# Tuning a nanobody against a Leptonema illini DUF1285 protein

The target is a DUF1285 domain-containing protein from Leptonema illini, or possibly one domain of it. The site is a helical stretch rich in phenylalanine, with an adjoining loop and nearby strands.

Target sequence: MSLETITDIHVDERGQWWNATERLIHEGILFFFKSNLYRAADGRFFIRSEFGDRTETGWLRAVRGFPIFADRTLVEPERGVVRLVLDNGLILERRGEQLSVGDADLVWTDLLPSELHPALGERSVPVRLRPGAMSSLAAFLEEDGEHWALNLGGEKQTLAEKIPDFTSDPGR

Starting nanobody: EVQLQASGGGLVQAGGSLRLSCAASRSISSMLSAGWYRQAPGKQRELVASIFPNGSTYYPDSVKGRFAISRDNAENTVYLQMNSLKPEDTAVYYCNTVNMGLNEFWGQGTQVTVSS

Predicted starting complex, target first:
Amino acid sequence: MSLETITDIHVDERGQWWNATERLIHEGILFFFKSNLYRAADGRFFIRSEFGDRTETGWLRAVRGFPIFADRTLVEPERGVVRLVLDNGLILERRGEQLSVGDADLVWTDLLPSELHPALGERSVPVRLRPGAMSSLAAFLEEDGEHWALNLGGEKQTLAEKIPDFTSDPGR
Amino acid sequence: EVQLQASGGGLVQAGGSLRLSCAASRSISSMLSAGWYRQAPGKQRELVASIFPNGSTYYPDSVKGRFAISRDNAENTVYLQMNSLKPEDTAVYYCNTVNMGLNEFWGQGTQVTVSS
């Protein structure tokens, strides 16, 4: 049995979660929402989980900024990778080419559908590195001409310059 | 509307264990979340444990590995098993539920005191 609802849940430009006009600060609920967050083919975000004998889908009203963050980065230079510890409970393994840079010290990556529940989600969910996660990367970042690169074990891995894609619906 | 009654607090030696219970006046299986918070004197109330409809749980680092939340849907009761207790765990413990509309419901607190 499946129920769908358009919720009043939205994510602002700073990545803060809201229910209508009230900020969501309940750590457990936020963790649950973030660990069950998916993105449909049309770009809209939803939360989906099982409740006993039924499945509930809650469509987010808007996502104007990053809904998920990496809190920590664990650098493994000998393997040529970094591991991102997300605030949804996942740990992602990335090469520098899978990280993107943007304006104002933005570093982010795509959480891929294959890394989410295999039967759900059709598009990636954007994930931003928090300042603490960035601090761990800093010693390995090098400016290489017009680009940024990670130097892991002597291998330079150029970061992408992809722009994040959000659901921009200012109340329509 | 949910009425919650927490019990099971008390005085315990460091390293000991306690089990808290929270009886709900109606079904907890229909709730988005059930959980436990604590508040020590002079500190803000903090989340200790949450349990969700799919059975998954959340714990902050301060209690992870030592505390375990569980529920009995037939009895409409949520439990918090607290092991390896430390003096820092001394607090009033509150149970809480959140419904699908994100409305929170709170029980009265139960005191836990951990002596050295």

Residues are numbered sequentially along each chain, not by an antibody scheme. Every structure and binding effect here is computed rather than measured. Each variant is compared with the working design, the best so far, which begins as the starting nanobody.

## 1. Binder position 53

With serine in place of Pro53, the binder is predicted to bind more weakly than the working design. This CDR2 proline rests against target Phe32 and Phe51, while serine keeps only Phe51. Binder Leu47 also leaves target His26. The nonpolar ring probably suits these aromatic neighbours better.

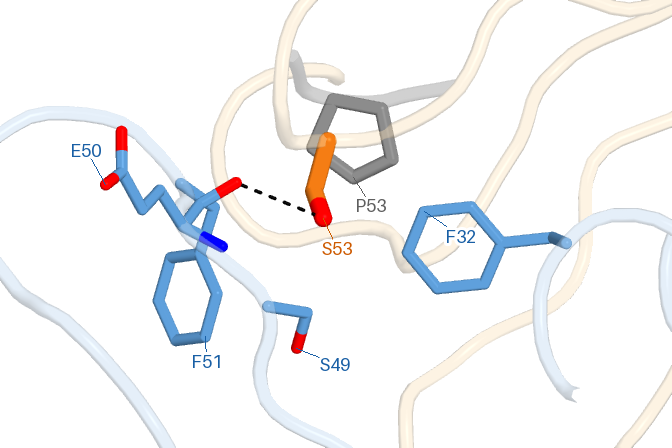
Serine (orange) in place of Pro53 (gray), with target Phe32, Ser49, Glu50 and Phe51 in blue. Each close-up shows one of several predicted models, with close polar atoms joined by dashes; some don't hold up in repeat predictions, and the text doesn't count them.

## 2. Binder position 101

For arginine in place of Gly101, the predicted binding outlook is neutral. Either CDR3 residue only grazes target Asn19, so the added charge finds no evident partner.

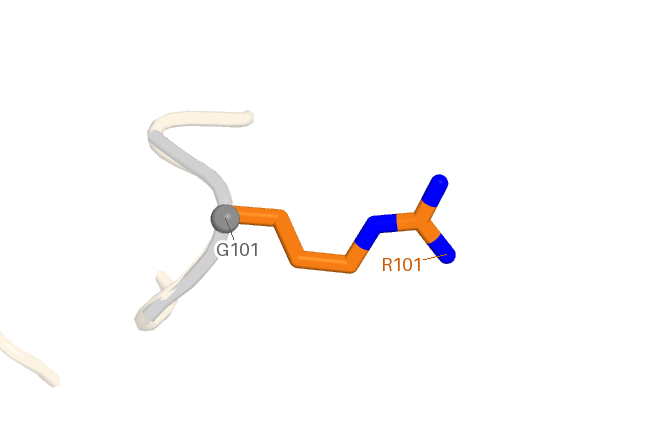
Arginine in place of Gly101, with no target residue close enough to draw.

## 3. Binder position 34

As far as predicted binding goes, valine in place of Ala34 is beneficial. Neither CDR1 residue makes lasting contact with the target, but binder Tyr58 gains a hydrogen bond to target Glu27. The effect seems indirect, perhaps through firmer packing within the nanobody. Val34 joins the working design.

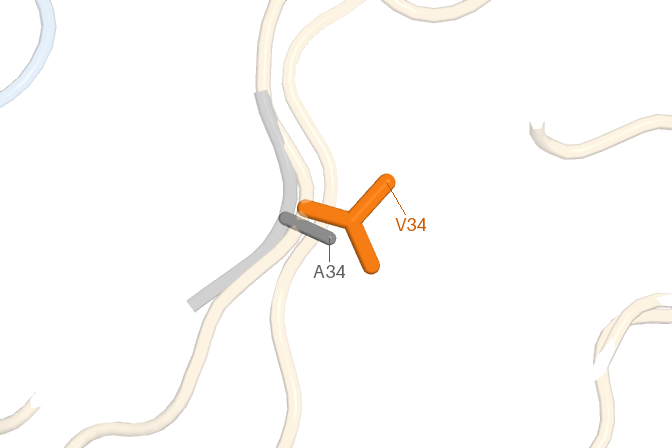
Valine in place of Ala34, with no target residue close enough to draw.

## 4. Binder position 50

Aspartate in place of Ser50 gives a binder predicted to bind more strongly. This CDR2 serine brushes target His26 and Gly28. Aspartate also brushes Ile29, while binder Ser33 loses its packing there. These contacts hardly explain the gain, though a short acidic group may suit the nearby histidine. Asp50 is carried forward.

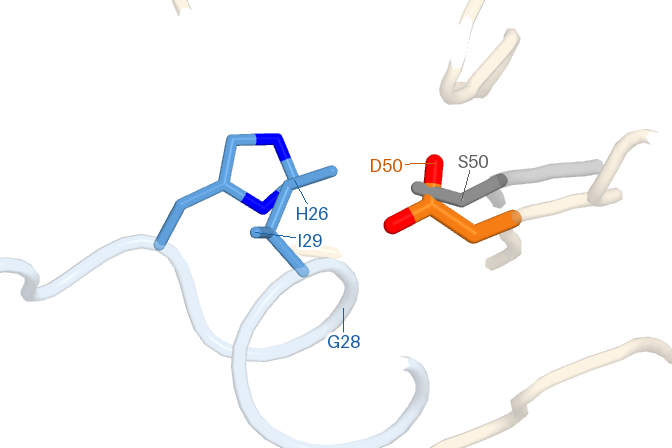
Aspartate in place of Ser50, beside target His26, Gly28 and Ile29.

## 5. Binder position 58

The predicted outlook for glutamate in place of Tyr58 is strongly negative. The CDR2 tyrosine hydrogen-bonds to target Glu27 and lies against both it and Phe31. The variant has no reliable modelled pose, so its contacts are unknown. Losing the ring and bringing a like charge near Glu27 are plausible causes.

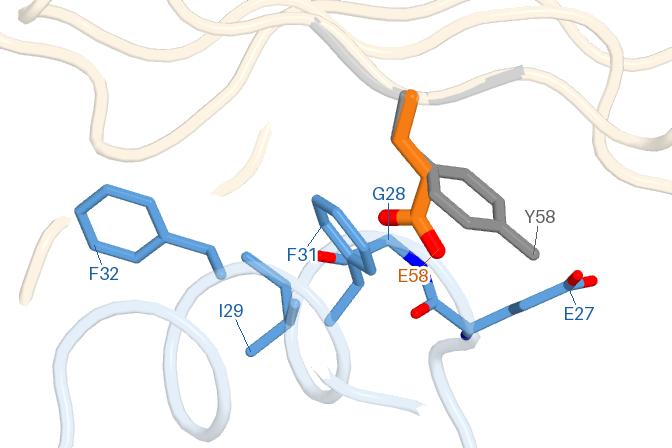
Glutamate in place of Tyr58, laid onto the earlier design's pose, with target Glu27, Gly28, Ile29, Phe31 and Phe32.

## 6. Binder position 57

For modelled binding, serine in place of Thr57 is neutral. Both CDR2 residues merely skim target Phe31, so the methyl group appears dispensable. Binder Leu102 picks up packing against target Leu24, but the working design keeps threonine.

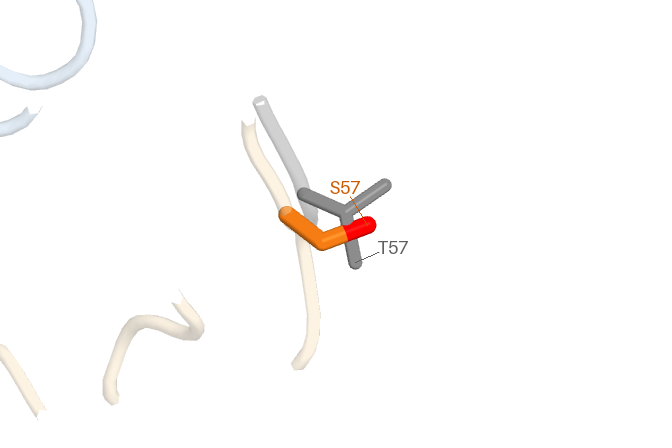
Serine in place of Thr57, with no target residue close enough to draw.

## 7. Binder position 56

With glutamine in place of Ser56, the binder is expected to bind more strongly. Serine only grazes target Phe32, whereas glutamine hydrogen-bonds to target Ser35 and Asn36, probably thanks to its longer reach. Also in CDR2, Asn54 gains a hydrogen bond to target Asn36, and Phe52 settles against target Ile29. Gln56 enters the working design.

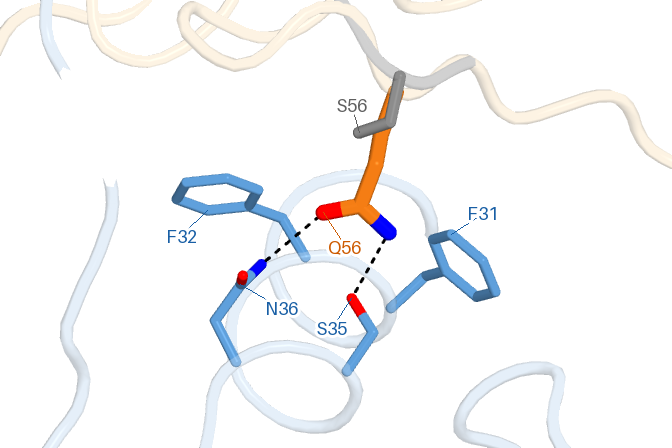
Glutamine in place of Ser56, near target Phe31, Phe32, Ser35 and Asn36.

## 8. Binder position 54

For glutamine in place of Asn54, the computed binding outlook is negative. The CDR2 asparagine hydrogen-bonds to target Asn36 and Ser49. Glutamine gives these up to lean on target Glu50, and binder Phe52 loses target Ile29. The same amide, held one carbon farther out, seems to overshoot its partners.

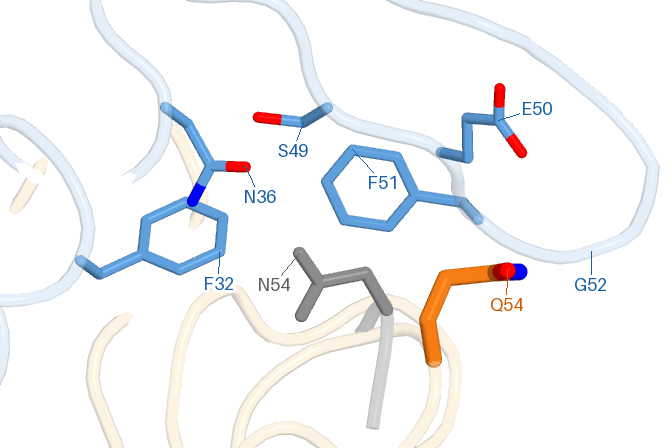
Glutamine in place of Asn54, among target Phe32, Asn36, Ser49, Glu50 and Phe51.

## 9. Binder position 100

In terms of predicted binding, valine in place of Met100 is neutral. Both CDR3 side chains meet target Phe51, suggesting that a smaller hydrophobic group suffices. Binder Asn54 trades its hydrogen bond to target Ser49 for a backbone-to-backbone one with Glu50, and binder Phe52 leaves target Ile29. Methionine stays.

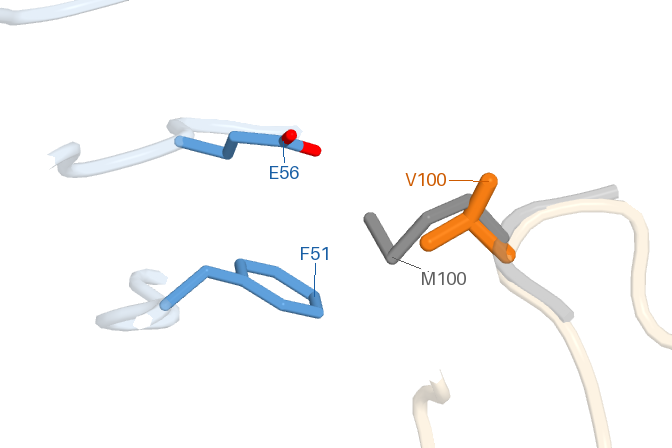
Valine in place of Met100, near target Phe51 and Glu56.

## 10. Binder position 30

With alanine in place of Ser30, the binder is predicted to bind about as strongly as the working design. Neither CDR1 residue touches the target consistently, so the hydroxyl probably contributes little.

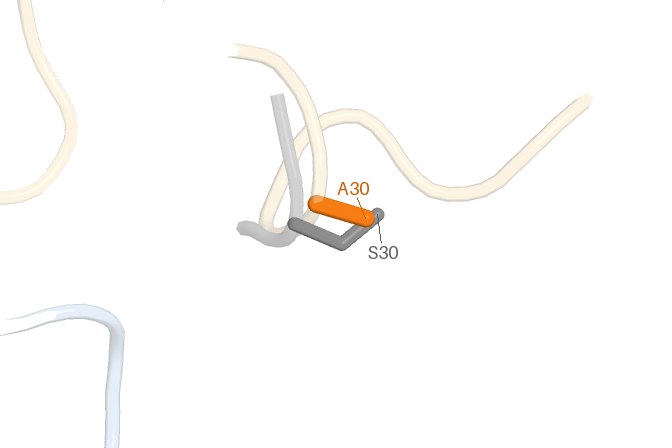
Alanine in place of Ser30, with no target residue close enough to draw.

## 11. Binder position 98

The modelled outlook for serine in place of Val98 is negative. This CDR3 valine sits against target Ile29, whereas serine only brushes Ile29 and His26. Binder Phe52 and Pro53 lose packing, and Asn54 loses its bond to target Asn36. New packing by binder Ser33, Asn54 and Met100 apparently cannot compensate. Ile29 seems to need a nonpolar partner here.

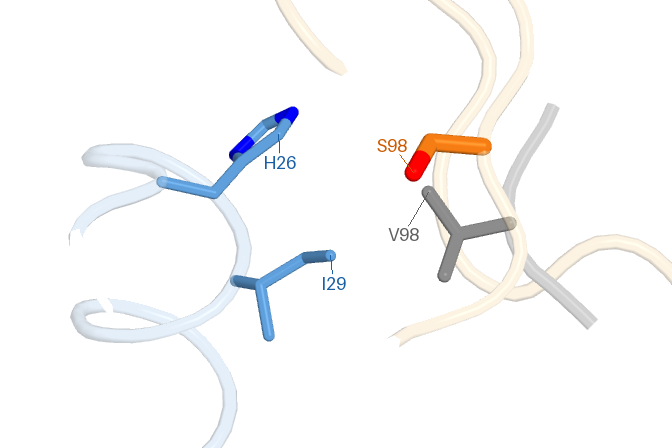
Serine in place of Val98, beside target His26 and Ile29.

## 12. Binder position 58

As far as predicted binding goes, glutamate in place of Tyr58, now alongside Gln56, is highly detrimental. Tyrosine hydrogen-bonds to target Glu27 and covers Glu27, Gly28 and Phe31, while glutamate retains only Gly28. Binder Tyr37 and Asn54 lose hydrogen bonds, although Asp50 and Gln56 find new ones. Again, the lost ring and repulsion from Glu27 may both matter.

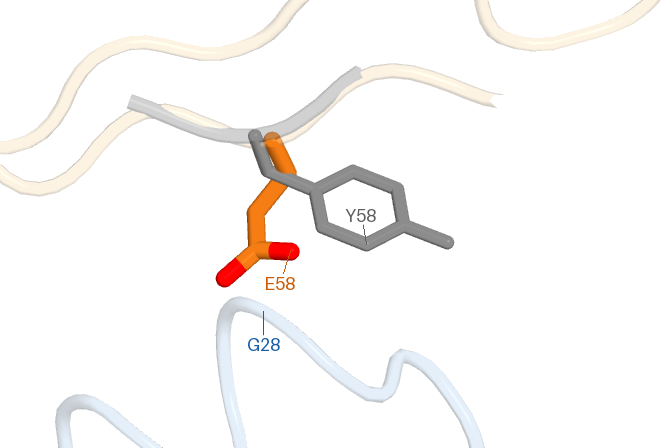
Glutamate in place of Tyr58, with the old binder laid onto the new pose, beside target Gly28.

## 13. Binder position 104

Glutamine in place of Glu104 leaves predicted binding about as strong as before. Both CDR3 residues make only glancing contact with target His26, so the charge seems unimportant. Binder Phe52 slips off target Ile29 without evident cost.

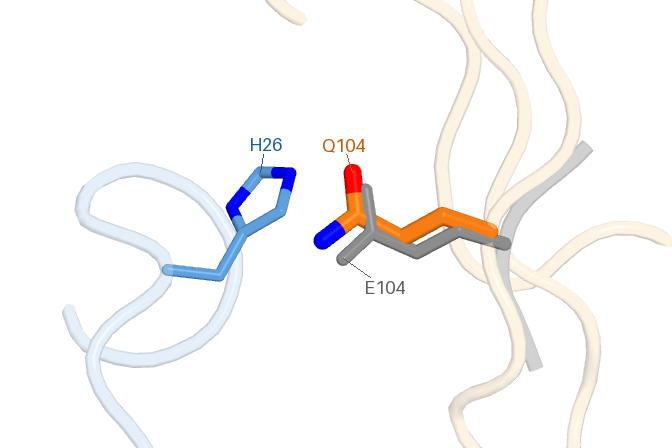
Glutamine in place of Glu104, near target His26.

## 14. Binder position 52

For tyrosine in place of Phe52, the computed outlook is neutral. The CDR2 phenylalanine lies on target Gly28, Ile29 and Phe32. Tyrosine exchanges Ile29 for Phe31 and hydrogen-bonds to the Gly28 backbone. Other binder residues gain contact with target His26, while binder Pro53 and Tyr58 lose some packing. The changes seem to cancel, and phenylalanine stays.

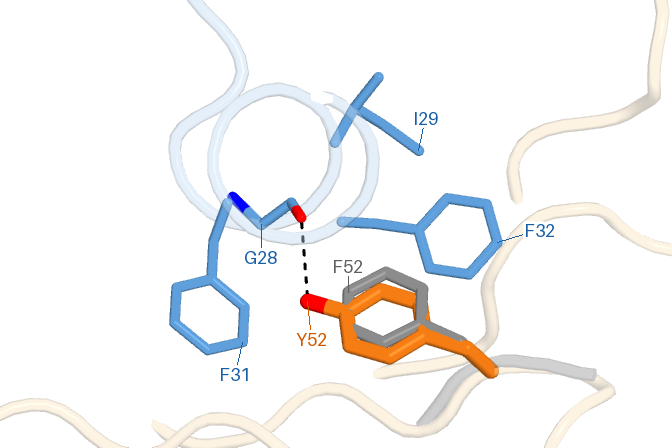
Tyrosine in place of Phe52, against target Gly28, Ile29, Phe31 and Phe32.

## 15. Binder position 50

For predicted binding, tyrosine in place of Asp50 is severely detrimental. Where aspartate touches lightly, tyrosine presses on target His26 and Gly28 and hydrogen-bonds to His26. Binder Val98 and Glu104 also engage that histidine. However, binder Phe52 loses target Ile29, Pro53 loses Phe32, and Asn54 loses Asn36. The bulky ring may disturb the seating of CDR2, outweighing its local gains.

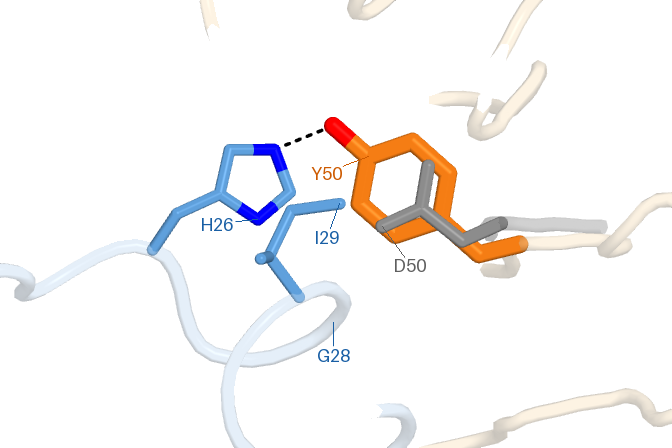
Tyrosine in place of Asp50, beside target His26, Gly28 and Ile29.

## The resulting design

The best design carries three mutations: valine in place of Ala34, aspartate in place of Ser50 and glutamine in place of Ser56. It is predicted to bind far better than the starting nanobody, with a confidently modelled interface.

Final nanobody: EVQLQASGGGLVQAGGSLRLSCAASRSISSMLSVGWYRQAPGKQRELVADIFPNGQTYYPDSVKGRFAISRDNAENTVYLQMNSLKPEDTAVYYCNTVNMGLNEFWGQGTQVTVSS

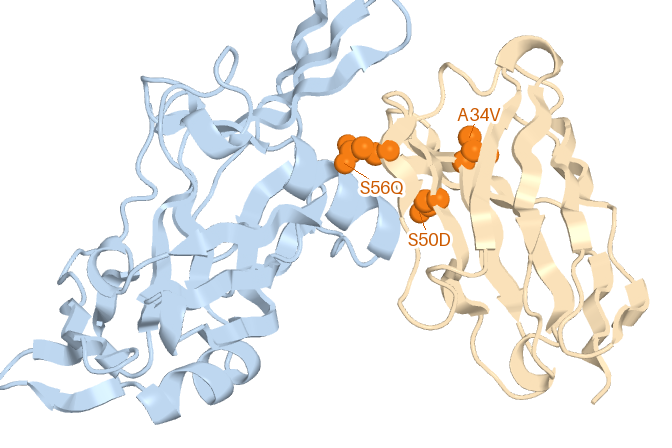
The whole final complex, with the target pale blue, the binder pale orange and the side chains that differ from the start as orange spheres.

## What this target wants

The predictions favor nonpolar cover for target Ile29, Phe32, Phe33 and Phe51. On the binder, that means proline at 53, valine at 98, an aromatic ring at 52, and methionine or valine at 100. Binder Leu32 and Leu102 add to this cover, and framework Tyr37 and Leu47 meet target His26 and Glu27, though none of these was varied.

Around that patch, the models favor binder Tyr58 against target Glu27 and Phe31, with amides of suitable length nearby: binder Asn54 for target Asn36 and Ser49, and binder Gln56 for target Ser35 and Asn36. They also prefer a compact aspartate at binder position 50 and, probably indirectly, valine at 34.

The mutations tried at binder positions 30, 57, 101 and 104 make little predicted difference. The predictions argue against serine at 53 or 98, a longer amide at 54, and above all glutamate at 58 or a bulky tyrosine at 50.